# A nanobody against a lipocalin-like protein from Mucilaginibacter

The binder covers a stretch of β-strands and adjoining loops on a lipocalin-like protein from Mucilaginibacter, including the tail of the chain. This surface mixes aliphatic and aromatic side chains with polar ones and exposed backbone groups. The binder is a nanobody, a single antibody domain with three variable loops (CDR1, CDR2 and CDR3) on a conserved framework.

Target sequence: MKYFALIGLALCFASCKKDSFSNQSEFNASLQKWNTYKASVKNSYSYIAYSGSVFGYASQTAITVINGTVVQRFYTLTRAKTSATDTVTVMESWSENPQTLNSHQDGAATLTIDQIYEKAQKEWLTADKKQNEITFETDDKGIIAVCGYTPKDCVDDCFRGITIKNLGGVLAQ

Starting nanobody: EVQLVESGGGVVQPGGSLRLSCVASRISLFFIVMAWYRQTPGNQRDWLATILLNGYTLYADSVKGRFTVSRDNAKNTVYLQMNSLRPEDTALYYCRDILYDYWGQGTLVTVSS

Predicted structure:
Amino acid sequence: MKYFALIGLALCFASCKKDSFSNQSEFNASLQKWNTYKASVKNSYSYIAYSGSVFGYASQTAITVINGTVVQRFYTLTRAKTSATDTVTVMESWSENPQTLNSHQDGAATLTIDQIYEKAQKEWLTADKKQNEITFETDDKGIIAVCGYTPKDCVDDCFRGITIKNLGGVLAQ
Amino acid sequence: EVQLVESGGGVVQPGGSLRLSCVASRISLFFIVMAWYRQTPGNQRDWLATILLNGYTLYADSVKGRFTVSRDNAKNTVYLQMNSLRPEDTALYYCRDILYDYWGQGTLVTVSS
């Protein structure tokens, strides 16, 4: 009966250890900046989710959020040419409205930025640092620009996460 | 470089109407998130209306009920129909591609005093 208090302390330490994730200080600062920016744009904004490939393909998924709800997803797939002009060719495009969201298999997921922070905390920043390179980068507003992980033993197109460009409010400037 | 070109500005009497148009200088612009703004001398640009590729629209309280934003996807053109015009609507009017941050040079609307 004298050692019952030691068991309670061990449980507390185990619980605290399981709640930590990579880049927690930077994540918390960025989340505060996001909540400030979100209020300033009345939770109504657009962004581009970008994905590139070692094979010269790139995709852009434009996502528009009105009052916290995704209302539009627009996708383009491009191929860069190796010319001096760096000309790109649009290979594919499609759009989705609220009734057709997620009807296409390609393109970035229909995420609000609130959901991006949730995935960063619960999925991307929890990746094992021994086996993965963790990335957390912010834009000029302090909001997530790149967040995810890359397995160290992977050779091609291995990034798991999101790259965000062109975040802007759609109701006011 | 892509430029937006506004047209349709001019001089009208109070209570009159004008229709502004916005087109891209290049045909590859899809107009995913488009907006209208106006600016008076010495002031910041004021947001008026936003229209999405899917036709969804949003308005500032100051113009709601008098201004209507619309689009013709076949022509890749965005419009601003301005009705019941007032002297305080006198301004330089701009269209903007919000997503790529492209601006036109503006079209002048003057409502006679």

All structures and outcomes here are computed, so any gain or loss in binding is a prediction rather than a measurement. Residues are numbered sequentially along each chain, not by an antibody scheme. Each round changes the nanobody and compares the result with the reference, the best design up to that point, beginning with the starting sequence.

## Round 1: F30R and I32V

Making F30R and I32V in CDR1 is predicted to be very harmful. In the reference, Phe30 rests against the target's Phe74. Ile32 touches the target's Ala62 and Phe74, and its backbone hydrogen-bonds to the target's Gln72. The variant cannot be placed reliably, so its contacts are unknown. Replacing a ring with a charged chain and trimming a carbon from its neighbor may leave Phe74 poorly covered.

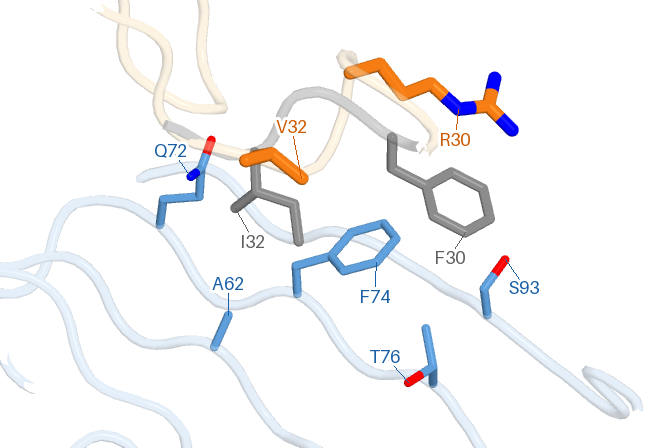
F30R and I32V laid onto the reference pose near the target's Ala62, Gln72 and Phe74, with old side chains gray, new ones orange and target residues blue. In every panel, a dashed line is a polar contact in that particular model; the description keeps to bonds found in a majority of the models.

## Round 2: I32V and L58N

With I32V and L58N, the design underperforms badly in silico, and its position on the target is uncertain. In CDR2 of the reference, Leu58 lies against the target's Ile66 and Leu171, neither of which can hydrogen-bond through its side chain. Asparagine seems a poor partner for them, though the shorter residue at 32 could also be responsible.

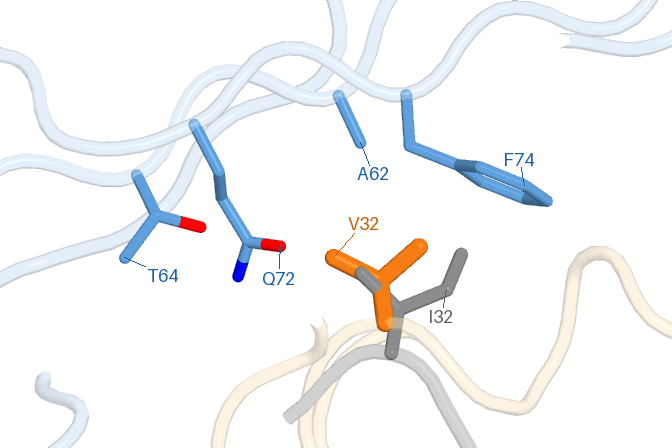
I32V beside the target's Ala62, Thr64, Gln72 and Phe74.

## Round 3: L99R and Y100R

The CDR3 changes L99R and Y100R are predicted to do great harm. Leu99 ordinarily nestles against the target's Ser46, Tyr47 and Ile48, with a backbone hydrogen bond to the target's Asn166, while Tyr100 also covers Ile48. No dependable binding arrangement emerges for the variant. None of those target residues is acidic, so the arginines would probably bring charge into the interface without compensation.

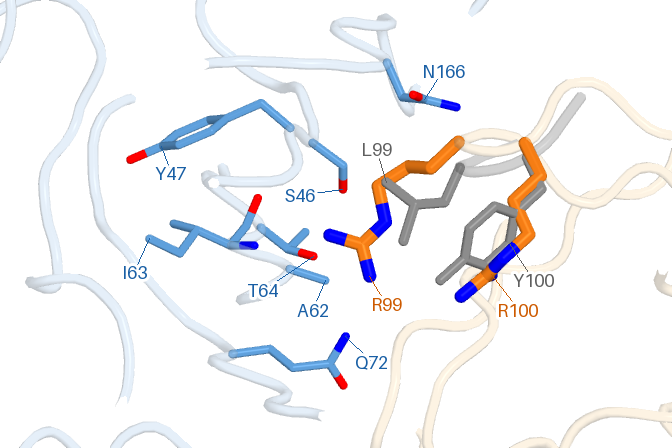
L99R and Y100R laid onto the reference pose near the target's Ser46, Tyr47 and Asn166.

## Round 4: I32A and L99V

Combining I32A with L99V is also predicted to be very harmful, and leaves the complex ill-defined. Both side chains stay nonpolar but become shorter. They may no longer reach the target's Ala62 and Phe74 from CDR1, or its Ser46 to Ile48 from CDR3, which would suggest that size matters as well as hydrophobicity.

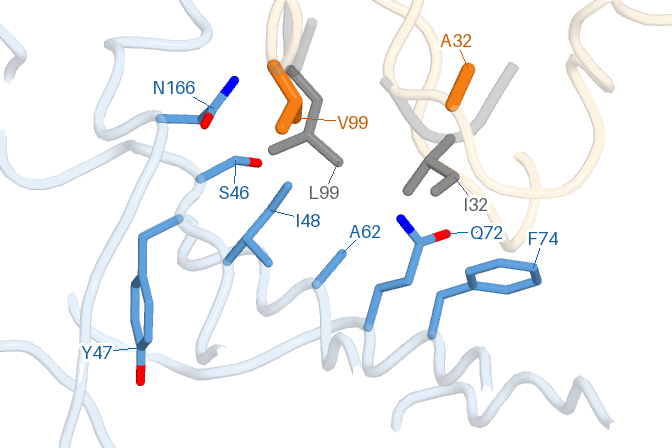
I32A and L99V laid onto the reference pose near the target's Ser46, Ile48, Ala62 and Phe74.

## Round 5: F30R and N54E

The variant carrying F30R and N54E underperforms by a wide margin in silico. In the reference, Asn54 of CDR2 hydrogen-bonds to the backbone of the target's Val71, bonds through its own backbone to Gln72, and touches the target's Asn97. Glutamate is longer and lacks the amide donor, while arginine again removes the ring beside the target's Phe74. With no trustworthy model of the complex, the two effects cannot be separated.

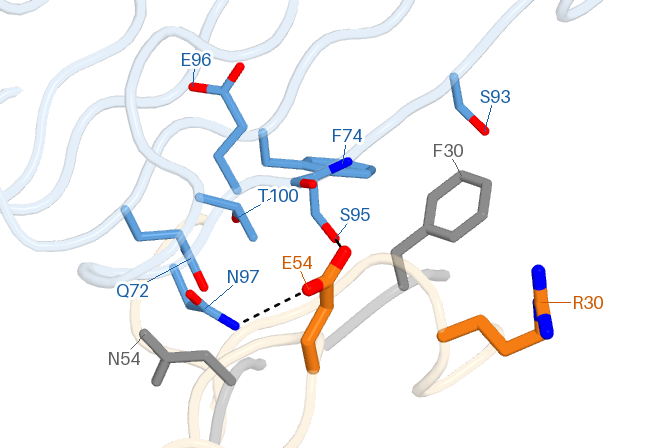
N54E and F30R with the target's Gln72, Phe74, Glu96 and Asn97.

## Round 6: F30Y and R96S

Together, F30Y and R96S are predicted to be severely harmful, and the nanobody finds no clear placement. The old contacts do not explain this: tyrosine keeps a ring for the target's Phe74, and the nanobody's Arg96 only grazes the target's Gln173. The added hydroxyl may be unwelcome, or Arg96 may help shape CDR3.

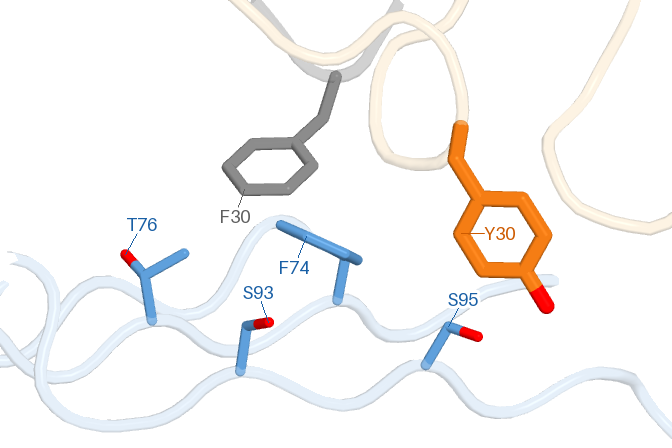
F30Y laid onto the reference pose near the target's Phe74, Thr76, Ser93 and Ser95.

## Round 7: Y56F and L99I

Although chemically conservative, Y56F with L99I strongly underperforms in silico. Nanobody residue 56 just brushes the target's Ile66 before and after. Ile99 keeps the contact with the target's Ile48 and the backbone bond to Asn166, and reaches Ala62, but loses Ser46 and Tyr47. Isoleucine branches closer to the backbone than leucine, so shape is a plausible cause, though Y56F cannot be excluded.

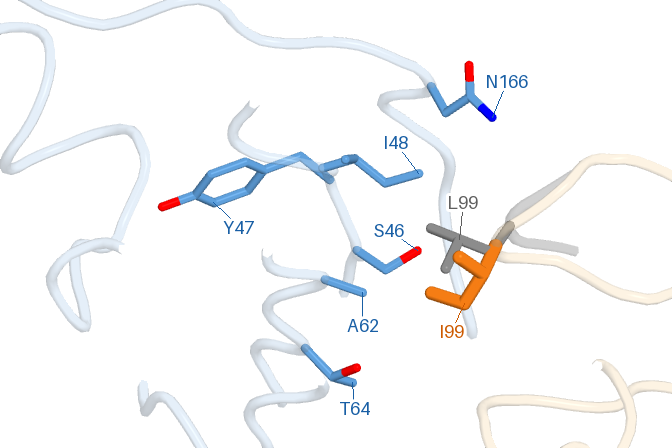
L99I among the target's Ser46, Tyr47, Ile48, Ala62 and Asn166.

## Round 8: G55E and L58Y

The CDR2 pair G55E and L58Y is predicted to be helpful, and this design becomes the reference. Tyr58 meets the same target residues as the leucine did, Ile66 and Leu171, and its broad ring may cover them more fully. Nanobody residue 55 has no persistent contact with the target as either glycine or glutamate. The glutamate could still act through loop shape or overall charge, so the gain belongs to the pair.

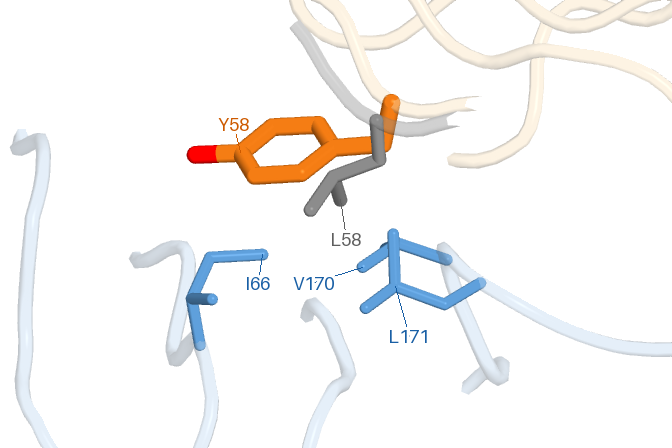
L58Y beside the target's Ile66, Val170 and Leu171.

## Round 9: L52D and Y100I

Against the new reference, L52D with Y100I underperforms heavily in silico. Leu52 touches the target's Thr64, whereas Asp52 lies against Gln72. Ile100 gives up the tyrosine's contact with the target's Ile48 and only skims Asn166.

The effects spread. The nanobody's Asn54 gains a hydrogen bond to the backbone of the target's Glu96, but Phe30 leaves the target's Phe74, and Ile32 loses its backbone bond to Gln72. One new bond apparently cannot make up for a loosened CDR1 and the lost nonpolar contacts.

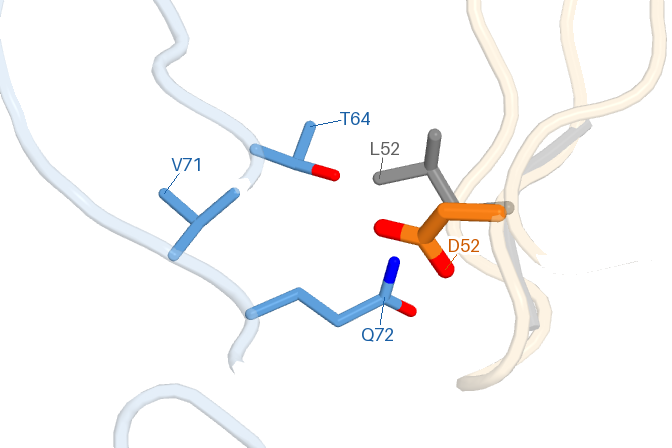
L52D near the target's Thr64, Val71 and Gln72.

## Round 10: V33F and Y58K

Great harm is predicted from V33F and Y58K, and the binding geometry is unresolved. In the reference, Val33 of CDR1 sits against the target's Val170, where a phenyl ring may be too bulky. Lysine, meanwhile, replaces the flat ring over the target's Ile66 and Leu171 with a flexible, charged chain.

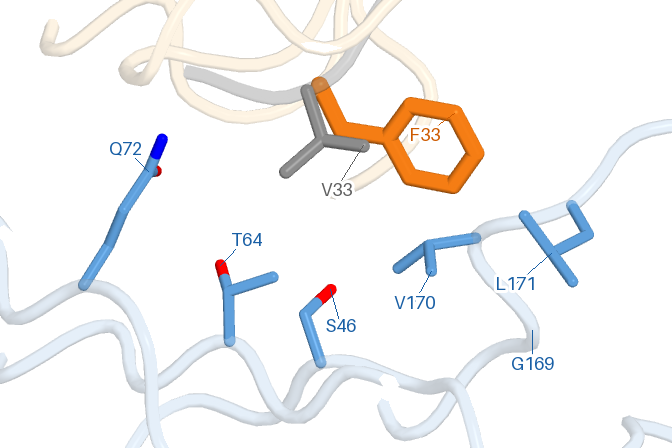
V33F near the target's Thr64, Gly169, Val170 and Leu171.

## Round 11: F30L and L52V

The design with F30L and L52V underperforms in silico, though less severely. Leu30 keeps only a faint contact with the target's Phe74. Val52, like the aspartate before it, touches the target's Gln72 instead of Thr64. Both changes preserve nonpolar character, so reduced reach is a reasonable explanation.

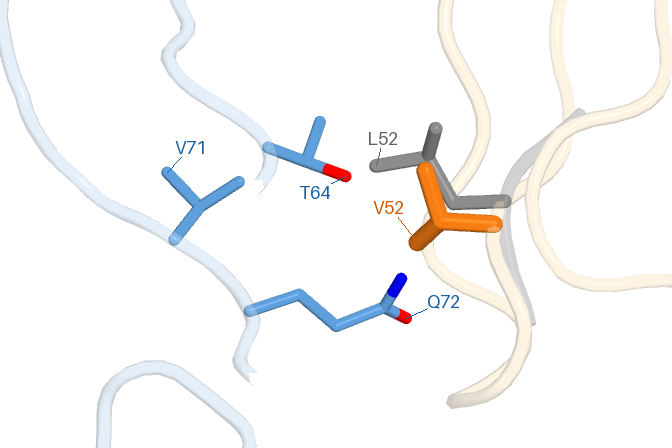
L52V near the target's Thr64, Val71 and Gln72.

## Round 12: Y58R and L99I

Introducing Y58R and L99I is predicted to be highly harmful. Arg58 holds on to the target's Leu171 but loses Ile66. Ile99 retains the target's Ile48 and the backbone bond to Asn166, and again loses Ser46 and Tyr47. The nanobody's Tyr56 now leans on Ile66 and its Trp47 reaches the target's Gln173, but these additions do not appear to offset the losses.

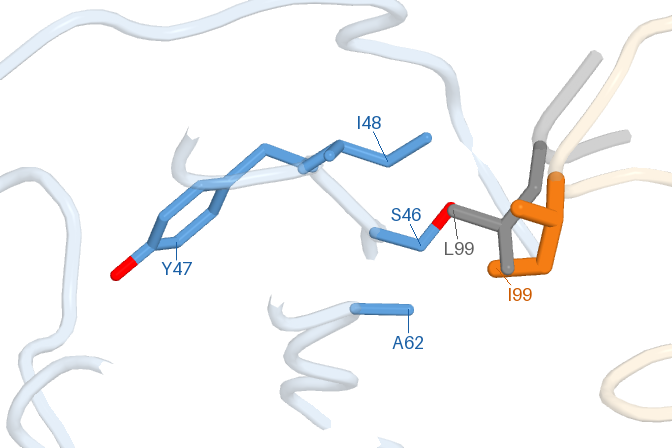
L99I with the target's Ser46, Tyr47, Ile48 and Ala62.

## Round 13: F30P and L53P

With two prolines, F30P and L53P, the nanobody underperforms in silico. Both new residues still contact the target's Phe74, and Pro53 adds Gln72. However, the nanobody's Ile32 loses its backbone hydrogen bond to Gln72. Proline restricts backbone geometry, so the loops may keep touching the surface while falling out of alignment for that bond.

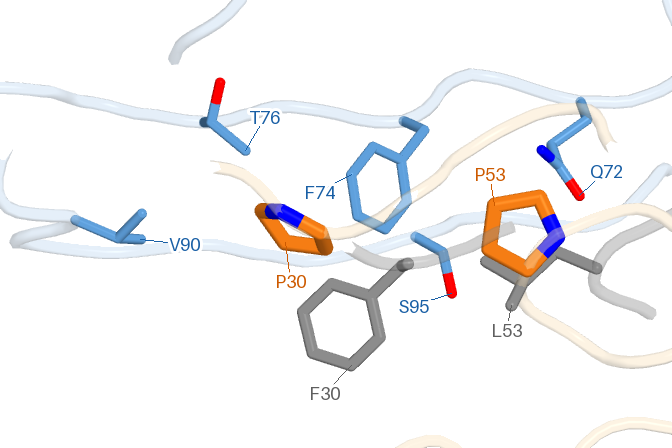
L53P and F30P near the target's Gln72, Phe74 and Thr76.

## Round 14: V33Y and L99Q

V33Y paired with L99Q is predicted to be very harmful, with no reliable model of the complex. Tyrosine, like phenylalanine, may crowd the space beside the target's Val170. Glutamine puts a polar amide where leucine fits against the target's Ser46 to Ile48. Either change could account for the result.

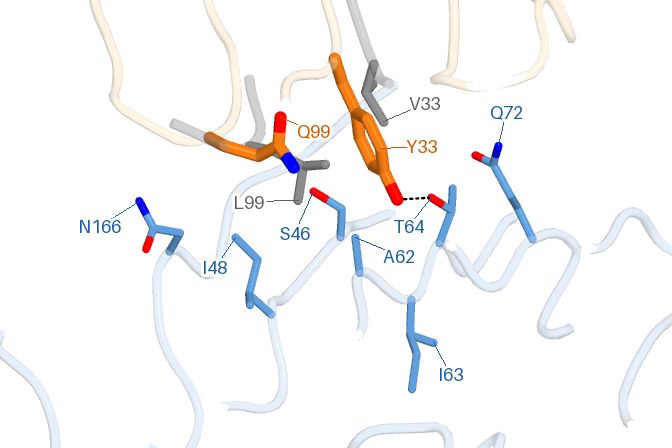
V33Y and L99Q near the target's Ser46, Ile48, Thr64 and Asn166.

## Round 15: F30W and N54D

The variant with F30W and N54D outperforms the reference in silico and replaces it. Trp30 keeps the target's Phe74 and extends to Thr76, as suits its larger ring system. In the outgoing reference, Asn54 has only glancing contacts with the target's Val71, Gln72, Asn97 and Pro98, whereas Asp54 settles against Asn97. Aspartate keeps the length of asparagine, which may suit this polar loop. Neither change is tested alone, so their shares of the gain are unknown.

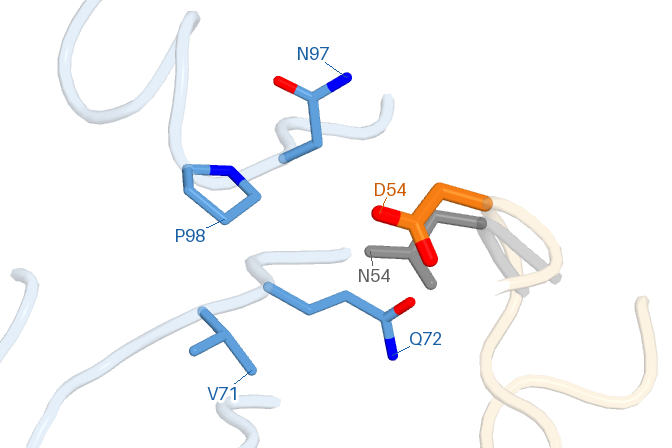
N54D near the target's Val71, Gln72, Asn97 and Pro98.

## Round 16: L53I and Y58D

Making L53I and Y58D is predicted to be strongly harmful, and the variant's placement is uncertain. In the reference, Leu53 touches the target's Phe74 and bonds through its backbone to Gln72, an arrangement that isoleucine's branching might disturb. Aspartate at 58 offers a small, charged group to the target's nonpolar Ile66 and Leu171, probably a poor match.

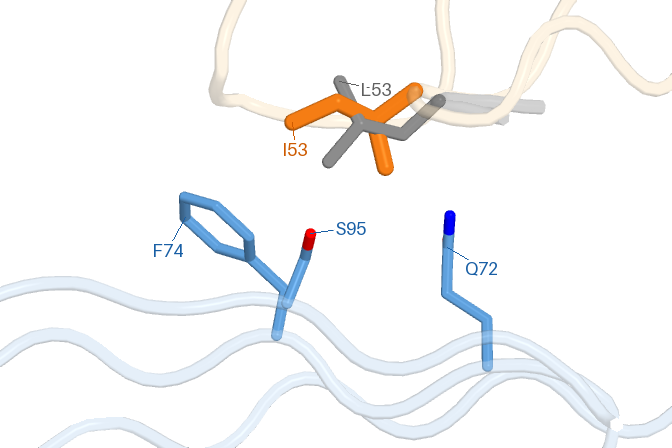
L53I beside the target's Gln72, Phe74 and Ser95.

## The final design

The best design overall comes from round 15 and carries F30W, N54D, G55E and L58Y. It outperforms the starting nanobody in silico, and its interface is modelled with confidence.

Final nanobody: EVQLVESGGGVVQPGGSLRLSCVASRISLWFIVMAWYRQTPGNQRDWLATILLDEYTYYADSVKGRFTVSRDNAKNTVYLQMNSLRPEDTALYYCRDILYDYWGQGTLVTVSS

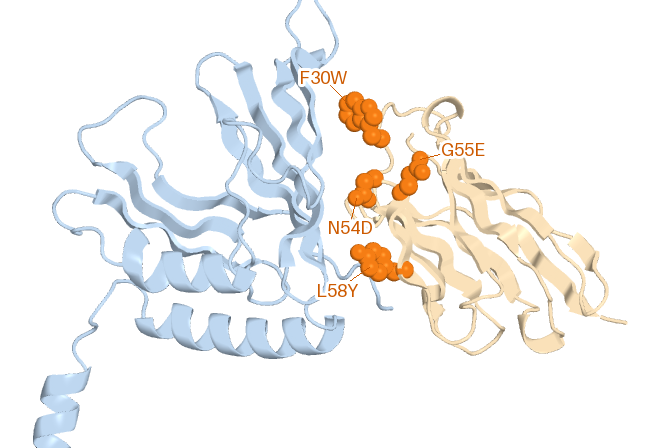
The final complex, with the target pale blue, the nanobody pale orange and the side chains that differ from the start as orange spheres.

## What this target wants from a binder

The predictions favor well-fitted nonpolar side chains supported by hydrogen bonds involving the backbone. Because every change comes paired with another, preferences at single positions remain inferences.

Around the target's Phe74, the favored nanobody has tryptophan at 30, reaching Thr76, along with Ile32 and Leu53, whose backbones both bond to the target's Gln72. Nearby, a short aspartate at 54 suits the target's Asn97. The target's Ser46 to Ile48 is best served by leucine at 99, with its backbone bonded to Asn166 and Tyr100 alongside.

Toward the target's tail, the predictions favor tyrosine at 58 over Ile66 and Leu171, and compact Val33 with Ile98 against Val170. The nanobody's Trp47 covers the target's Leu171 and Ala172, while its Thr50 and Tyr37 hydrogen-bond to the backbone of Val170 and Ala172 respectively.

The changes to avoid, on this evidence, are charged or small polar residues at 58 and 99, arginine at 30, aromatic rings at 33, shorter side chains at 32 and 52, loss of Tyr100, and prolines at 30 and 53. Even exchanging leucine for isoleucine at 99 appears only in designs predicted to bind far worse, so shape deserves as much attention as hydrophobicity.